The target is BolA-like protein 2: MELSADYLREKLRQDLEAEHVEVEDTTLNRCATSFRVLVVSAKFEGKPLLQRHRLVNECLAEELPHIHAFEQKTLTPEQWTRQRRE

The starting binder is an antibody Fv: VH: QVQLVQSGAEVKKPGSSVKVSCKASGGSFSNSLWIWVRQAPGQGLEWMGRIKLVLDTINYAQKFQGRVTITADKSTTTAYMELSSLRSEDTAVYYCARRGTEPFNMAIADWGQGTLVTVSS VL: DIQMTQSPSTLSASVGDRVTITCRASQSISDFLAWYQQKPGKAPKLLIYKTSSLQSGVPSRFSGSGSGTEFTLTISSLQPDDFATYYCQQTLSYPRTFGQGTKLEIK

A model of the two together, with the target as the first chain:
């Protein structure tokens, strides 16, 4: 079965020049397709949370209408380094 | 479908620059991934670079790094490719293109008609 | 850069034939592969993306398969309109390189 997680990961990585991307398929057995993503990119530096999420949404504009539930976490490289120590 | 209309053919001398325009109608201009591909006479396709304006991300093939500049103007829905320090081997048809809109489609679905640039002394 | 190598460079076939064109990548590209058709004086036309997904408006006689480093484009029953040059392209990483092309000629 082809999973779309790989394509989301590569699209996010390439289009946002991300240092790190994690994509989790969170689809439940009786629910429509759902994903959770973590994106680490220097493109997020100096941006408030809402603006960082807009960049992800713009990257995935063609895919989001086909995703039932989409959760995202957007970190700068510094934030990612700090979070890994916890 | 998106329609991409490119500027007309040009004849250039070695050492000069060329700027090819590509006007889009339809689709999201800023969210689109704009791609430039060239093809020398009788040769294959060569990927040059791309821009995604909304993300402020640009990537050039190493071969063209330093000579190519890809830009876009949201107010006119037009993308541009400028190639400097032209040589005879830069004679080619230059295509602008855009990525497909199908979910999970990372291939090039929409192509301009091409712009022939001839570099001759 | 990932090199894409097509074979054969030129293929002669007759209307009605089944033809197969092969594309090899210098390293694994998973299923990030596209196929294009180009006729003289025209821009390329997308046929297949993601190895086997048929682009809208492309006849079902075109099909693609493969994974990793080896991929094929198959035309099940060649039509007069299919005589053209075919290119593969990896879509995994930048620069998204093309194969050198396969010219399909009438026999």
């Amino acid at each position: 079965m082809e999973l779309s997680a790989d394509y989301l990961r590569e699209k996010l990585r390439q289009d946002l020049e991300a240092e790190h991307v994690e994509v989790e398929d969170t689809t439940l057995n009786r629910c429509a397709t759902s994903f959770r993503v973590l994106v680490v990119s220097a493109k997020f530096e100096g941006k408030p949370l809402l603006q960082r999420h807009r960049l992800v949404n713009e990257c995935l504009a063609e895919e989001l209408p086909h995703i039932h539930a989409f959760e995202q976490k957007t970190l700068t490289p510094e934030q990612w380094t700090r979070q890994r120590r916890e | 479908q998106v329609q991409l209309v490119q500027s007309g053919a040009e004849v250039k001398k070695p050492g000069s620059s060329v700027k090819v325009s590509c006007k889009a109608s339809g689709g999201s201009f800023s969210n689109s991934l704009w791609i430039w591909v060239r093809q020398a006479p009788g040769q294959g396709l060569e990927w040059m670079g791309r821009i995604k304006l909304v993300l402020d991300t640009i990537n050039y093939a190493q071969k063209f790094q330093g000579r190519v500049t890809i830009t876009a103007d949201k107010s006119t829905t037009t993308a541009y490719m400028e190639l400097s320090s032209l040589r005879s081997e830069d004679t080619a048809v230059y295509y602008c293109a855009r990525r497909g809109t199908e979910p999970f489609n990372m291939a090039i679905a929409d192509w301009g008609q091409g712009t022939l640039v001839t570099v001759s002394s | 850069d990932i090199q894409m190598t097509q074979s054969p460079s030129t293929l002669s076939a007759s209307v009605g034939d089944r033809v197969t064109i092969t594309c090899r990548a210098s390293q694994s590209i998973s299923d990030f592969l596209a196929w294009y058709q180009q006729k003289p004086g025209k821009a390329p036309k997308l046929l297949i993306y993601k190895t086997s997904s048929l682009q809208s408006g492309v006849p079902s006689r075109f099909s693609g398969s493969g994974s990793g480093t080896e991929f094929t484009l198959t035309i099940s029953s060649l039509q007069p309109d299919d005589f053209a040059t075919y290119y593969c392209q990896q879509t995994l990483s930048y620069p998204r390189t093309f194969g050198q092309g396969t010219k399909l000629e009438i026999k």

The site is mostly helical. Target Tyr7 to Glu17 form one side, and target Leu55 to His66 the other. VH Leu55 sits between them against target Leu16, Leu55 and Cys59, while VH Lys52 and Arg99 form salt bridges with target Asp15. VL meets the target around Tyr7, Glu10 and Gln14.

All structures and binding effects described here are computed, not measured. Residues are numbered sequentially along each chain, not by an antibody scheme. Each candidate is compared with its parent, the best design so far.

The first candidate changes VH leucine 53 to alanine in CDR-H2. Predicted affinity falls sharply. The leucine has no stable target contact, yet without it the antibody cannot be placed reliably. It may support the loop that presents VH Lys52 and Leu55.

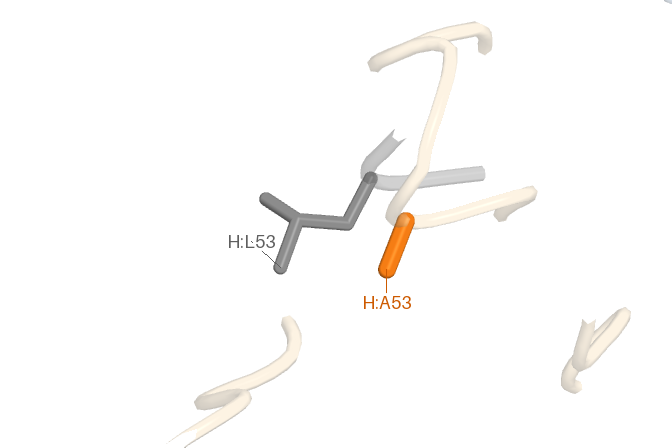
VH leucine 53 to alanine, with no target residue near enough to draw; close-ups show old side chains gray, new ones orange and target residues blue. Only one of the repeated predictions is pictured each time, with dashes for its possible hydrogen bonds; the discussion ignores those that don't recur across predictions.

Next come VH asparagine 31 to arginine in CDR-H1 and VH phenylalanine 104 to glycine in CDR-H3. Predicted affinity rises, and this becomes the parent. Arginine replaces a hydrogen bond to the backbone of target Glu58 with packing and a salt bridge. Glycine gives up contacts with target Ser4, Tyr7, Leu8 and Glu63 but makes a backbone hydrogen bond to Tyr7. Either the charge pair or a more flexible loop could be responsible.

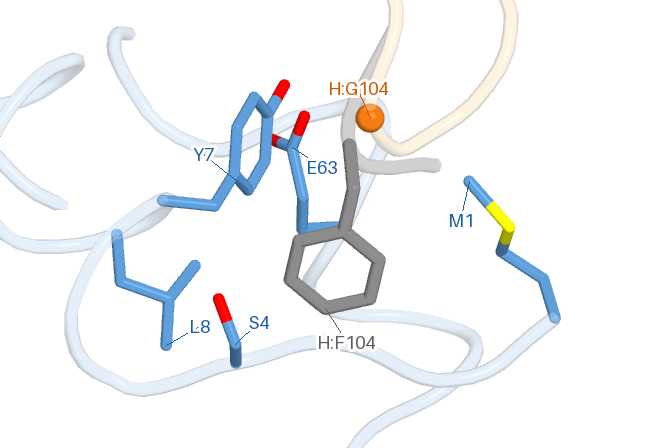
VH phenylalanine 104 to glycine, with target Ser4, Tyr7, Leu8 and Glu63.

VH aspartate 56 to asparagine is paired with VL arginine 96 to proline in CDR-L3. Predicted affinity falls. VH position 56 loses its backbone hydrogen bond to target Lys43, and proline, lacking a donor, cannot keep arginine's bond to target Gln14. VH Thr57 also loses its bond to target Asp15.

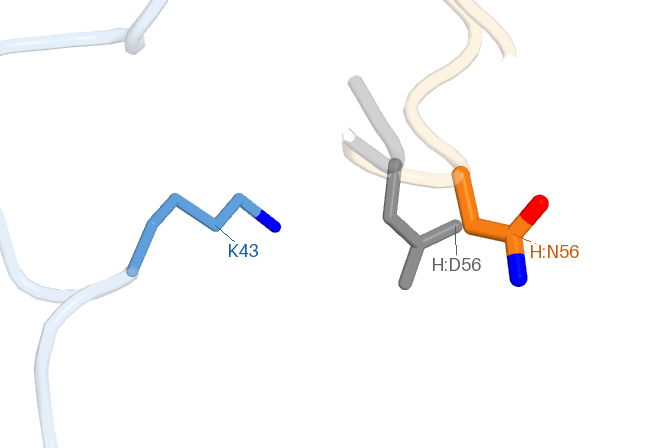
VH aspartate 56 to asparagine, beside target Lys43.

With VH arginine 31 to valine and VH threonine 101 to methionine, predicted affinity falls steeply. No dependable complex emerges. Valine cannot retain the salt bridge to target Glu58, and methionine adds bulk where threonine only grazes target Glu62, so either could contribute.

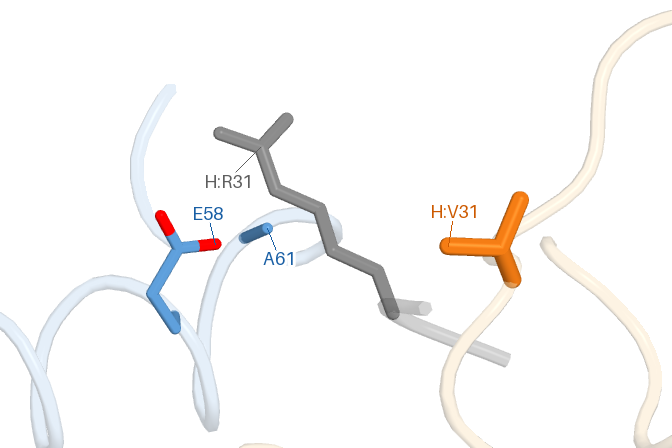
VH arginine 31 to valine, overlaid on the parent's pose near target Glu58 and Ala61.

Combining VH leucine 55 to arginine with VH arginine 99 to glycine makes predicted affinity fall far below the parent's. The binding geometry becomes uncertain. Plausibly, a charge suits leucine's largely nonpolar surroundings poorly, while glycine forfeits a salt bridge to target Asp15.

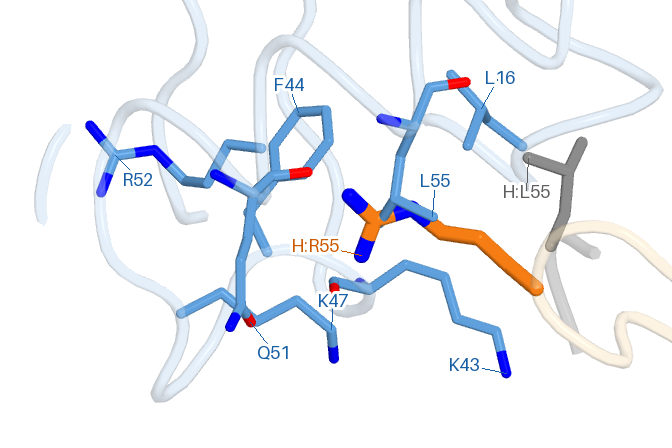
VH leucine 55 to arginine, overlaid on the parent's pose near target Leu16, Lys43, Lys47 and Leu55.

Another candidate carries VH threonine 57 to valine and VH arginine 99 to lysine. Predicted affinity falls sharply, with no convincing placement on the target. Valine lacks the hydroxyl that bonds to the backbone of target Asp15. Lysine keeps the charge but may not reproduce arginine's geometry against that same aspartate.

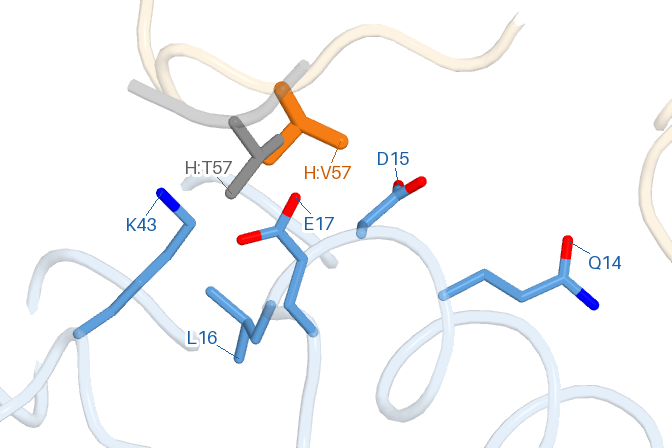
VH threonine 57 to valine, with target Asp15, Leu16, Glu17 and Lys43.

VH lysine 52 to arginine comes with VH isoleucine 58 to leucine, and predicted affinity falls. Arginine keeps the salt bridge to target Asp15, adds one to Glu62 and bonds to the backbones of Glu58 and Cys59. Leucine preserves a backbone bond to target Glu17. Although VH Arg31 loses its packing against target Glu58, the contacts do not readily explain the decline.

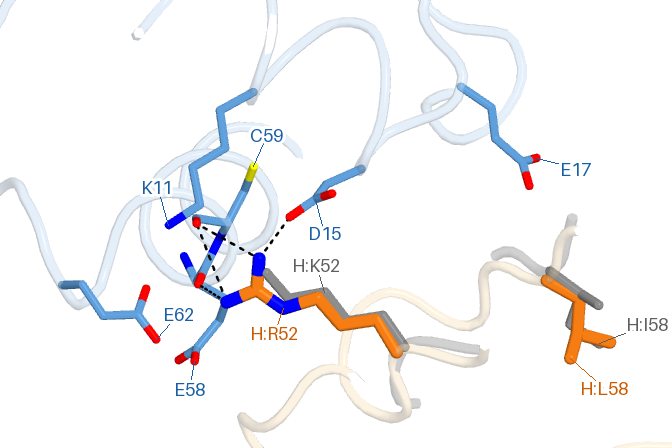
VH lysine 52 to arginine and isoleucine 58 to leucine, with target Asp15, Glu17, Glu58, Cys59 and Glu62.

VH glycine 104 to valine is tested alongside VL leucine 92 to tryptophan. The fall in predicted affinity is large. Valine gains packing on target Tyr7 and a backbone bond to Glu63, but tryptophan drops a backbone bond to target Arg13. VH Lys52 and Thr57 also lose packing, suggesting that the added bulk shifts the interface.

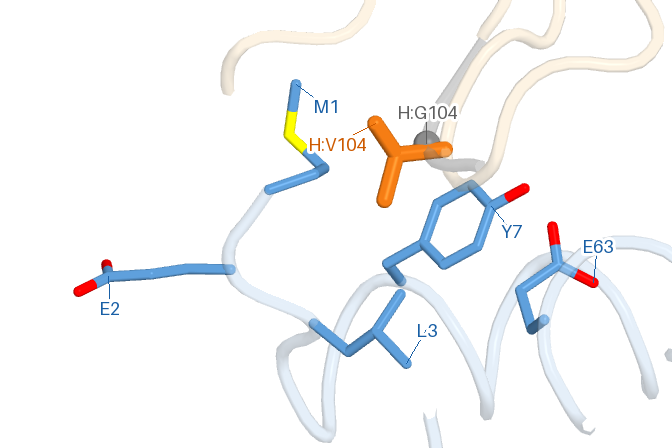
VH glycine 104 to valine, near target Leu3, Tyr7 and Glu63.

On its own, VH arginine 31 to tyrosine makes predicted affinity fall steeply. The model finds no reliable binding arrangement. A neutral, rigid ring apparently cannot stand in for the flexible cation that pairs with target Glu58.

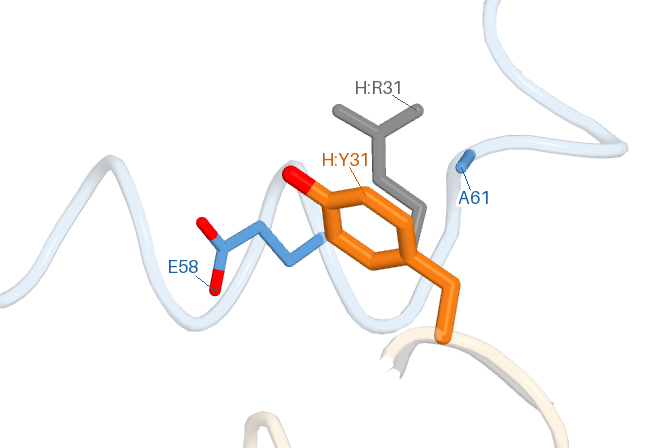
VH arginine 31 to tyrosine, with target Glu58 and Ala61.

For VH leucine 55 to tyrosine, predicted affinity falls. The ring retains leucine's packing partners, and the residue adds hydrogen bonds to target Lys43, Leu55 and Cys59. However, neighbouring VH Val54 loses contact with target Glu58, so the larger, more polar side chain may fit less comfortably.

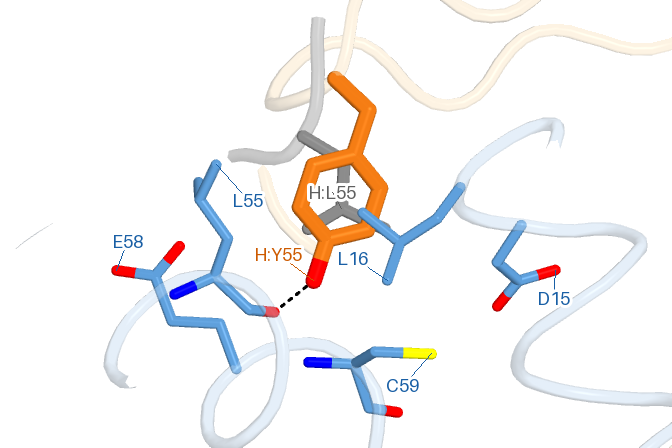
VH leucine 55 to tyrosine, among target Asp15, Leu16, Leu55, Glu58 and Cys59.

The next candidate reverts VH arginine 31 to asparagine and changes VL threonine 91 to asparagine. Predicted affinity falls. The salt bridge and packing at target Glu58 give way to a hydrogen bond to its backbone, while VL position 91 still only brushes target Gln14. Losing arginine is the likelier cause, though it is not isolated.

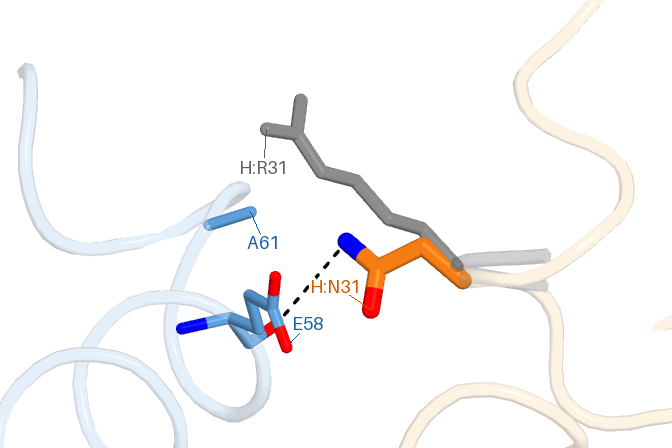
VH arginine 31 to asparagine, with target Glu58 and Ala61.

Changing VL serine 53 to threonine in CDR-L2 leaves predicted affinity essentially unchanged. Neither residue engages the target consistently, and the parent is kept.

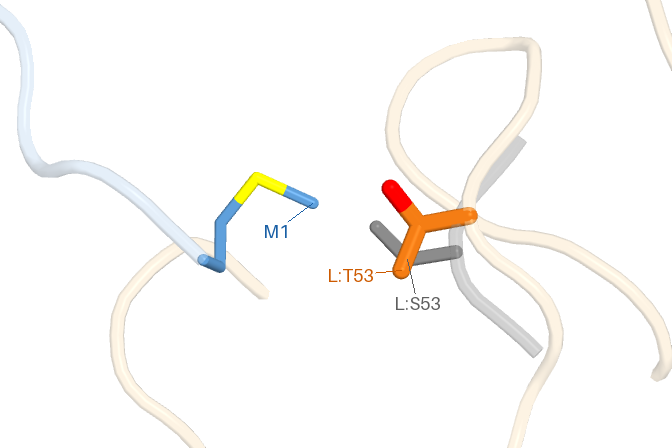
VL serine 53 to threonine, near target Met1.

VH serine 28 to asparagine arrives with VL serine 93 to asparagine. Predicted affinity rises, and both mutations carry forward. VL Asn93 hydrogen-bonds to target Arg13, which the shorter serine scarcely reaches. VH position 28 has no lasting target contact either way, but nearby VH Arg31 moves its packing from target Glu58 to Ala61. Either mutation could contribute.

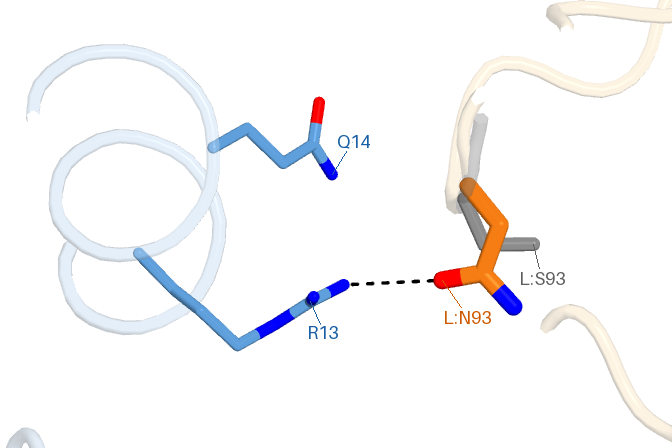
VL serine 93 to asparagine, with target Arg13 and Gln14.

With VH lysine 52 to tyrosine, predicted affinity falls sharply. A hydrogen bond replaces the salt bridge to target Asp15, and VH Leu55 loses packing on target Asp15 and Cys59. New contacts elsewhere, including a salt bridge from VH Arg50 to target Glu17, do not compensate. Together with the arginine candidate, this suggests that both charge and a slim shape matter here.

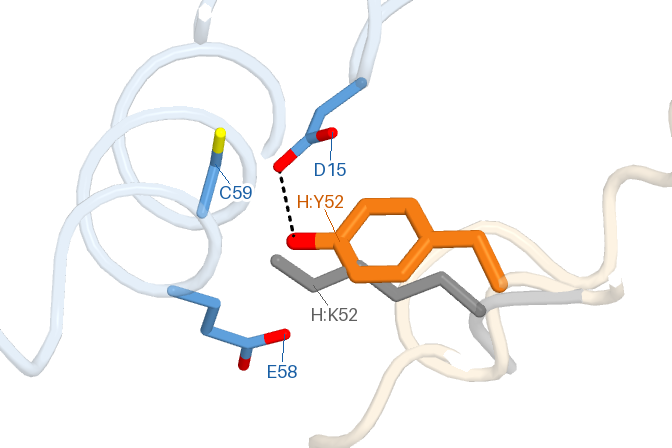
VH lysine 52 to tyrosine, with target Asp15, Glu58 and Cys59.

Mutating VL arginine 96 to tryptophan brings a rise in predicted affinity and a new parent. Tryptophan keeps the hydrogen bond to target Gln14, and the backbone of VL Thr91 gains one to the same residue. Unlike proline, tryptophan has a donor, and its rigid ring may help seat the loop.

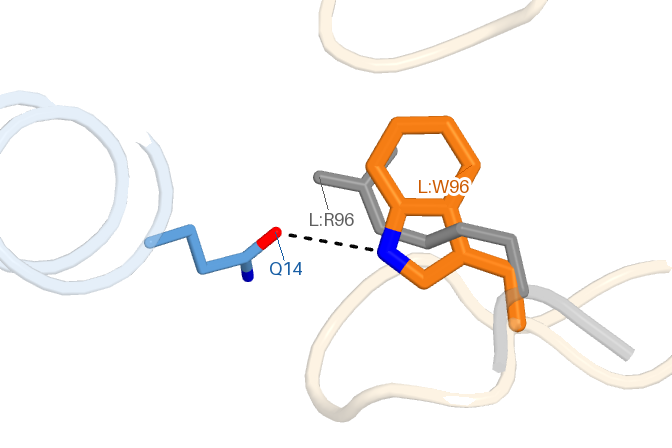
VL arginine 96 to tryptophan, beside target Gln14.

VH leucine 55 to lysine is combined with VL leucine 92 to serine. Predicted affinity falls a long way. Lysine touches only target Leu55, giving up Asp15, Leu16 and Cys59, while serine loses the packing against target Glu10. The salt bridge from VH Arg31 also disappears. Both mutations remove nonpolar surface, which probably loosens the fit.

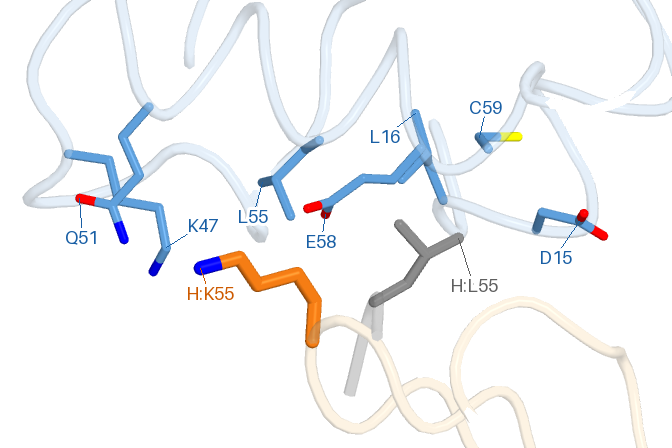
VH leucine 55 to lysine, with target Asp15, Leu16, Leu55 and Cys59.

After VL asparagine 93 to tryptophan, predicted affinity holds about level, and the parent stays. Packing against target Arg13 replaces the hydrogen bond to it, apparently an even trade.

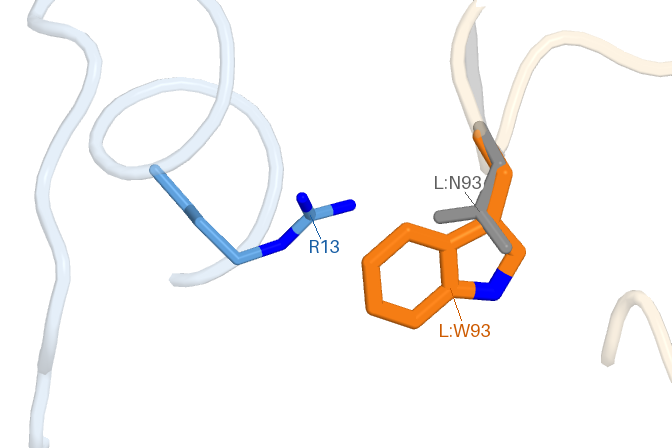
VL asparagine 93 to tryptophan, beside target Arg13.

The best design carries VH Asn28, Arg31 and Gly104 with VL Asn93 and Trp96. Its predicted affinity is far above the starting antibody's, and its interface is modelled with confidence.

Its sequence is: VH: QVQLVQSGAEVKKPGSSVKVSCKASGGNFSRSLWIWVRQAPGQGLEWMGRIKLVLDTINYAQKFQGRVTITADKSTTTAYMELSSLRSEDTAVYYCARRGTEPGNMAIADWGQGTLVTVSS VL: DIQMTQSPSTLSASVGDRVTITCRASQSISDFLAWYQQKPGKAPKLLIYKTSSLQSGVPSRFSGSGSGTEFTLTISSLQPDDFATYYCQQTLNYPWTFGQGTKLEIK

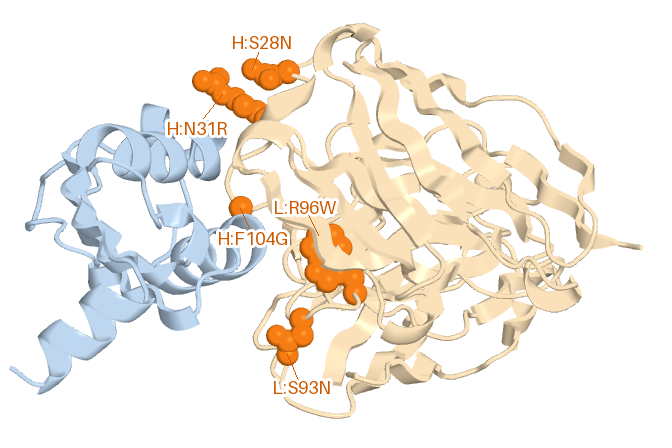
The final complex, with the target pale blue, the binder pale orange and side chains that differ from the start as orange spheres.

Against this target, the predictions favor a nonpolar anchor flanked by well-placed positive charges. The anchor is leucine at VH 55, against target Leu16, Leu55 and Cys59. The charges are lysine at VH 52 for target Asp15 and arginine at VH 31 for target Glu58. VH Leu53 appears to matter as indirect support. VH Thr57, Arg99 and Gly104 and VL Leu92 also look worth keeping, though their evidence comes only from paired mutations. In CDR-L3, the predictions favor tryptophan at VL 96 as a hydrogen-bond partner for target Gln14, and accept asparagine or tryptophan at VL 93 beside target Arg13.

They argue against tyrosine at VH 31, 52 or 55 and alanine at VH 53, and less directly against a positive charge at VH 55 or proline at VL 96. Extra contacts alone are a poor guide, since several candidates gain them while losing existing packing, and their predicted affinity falls.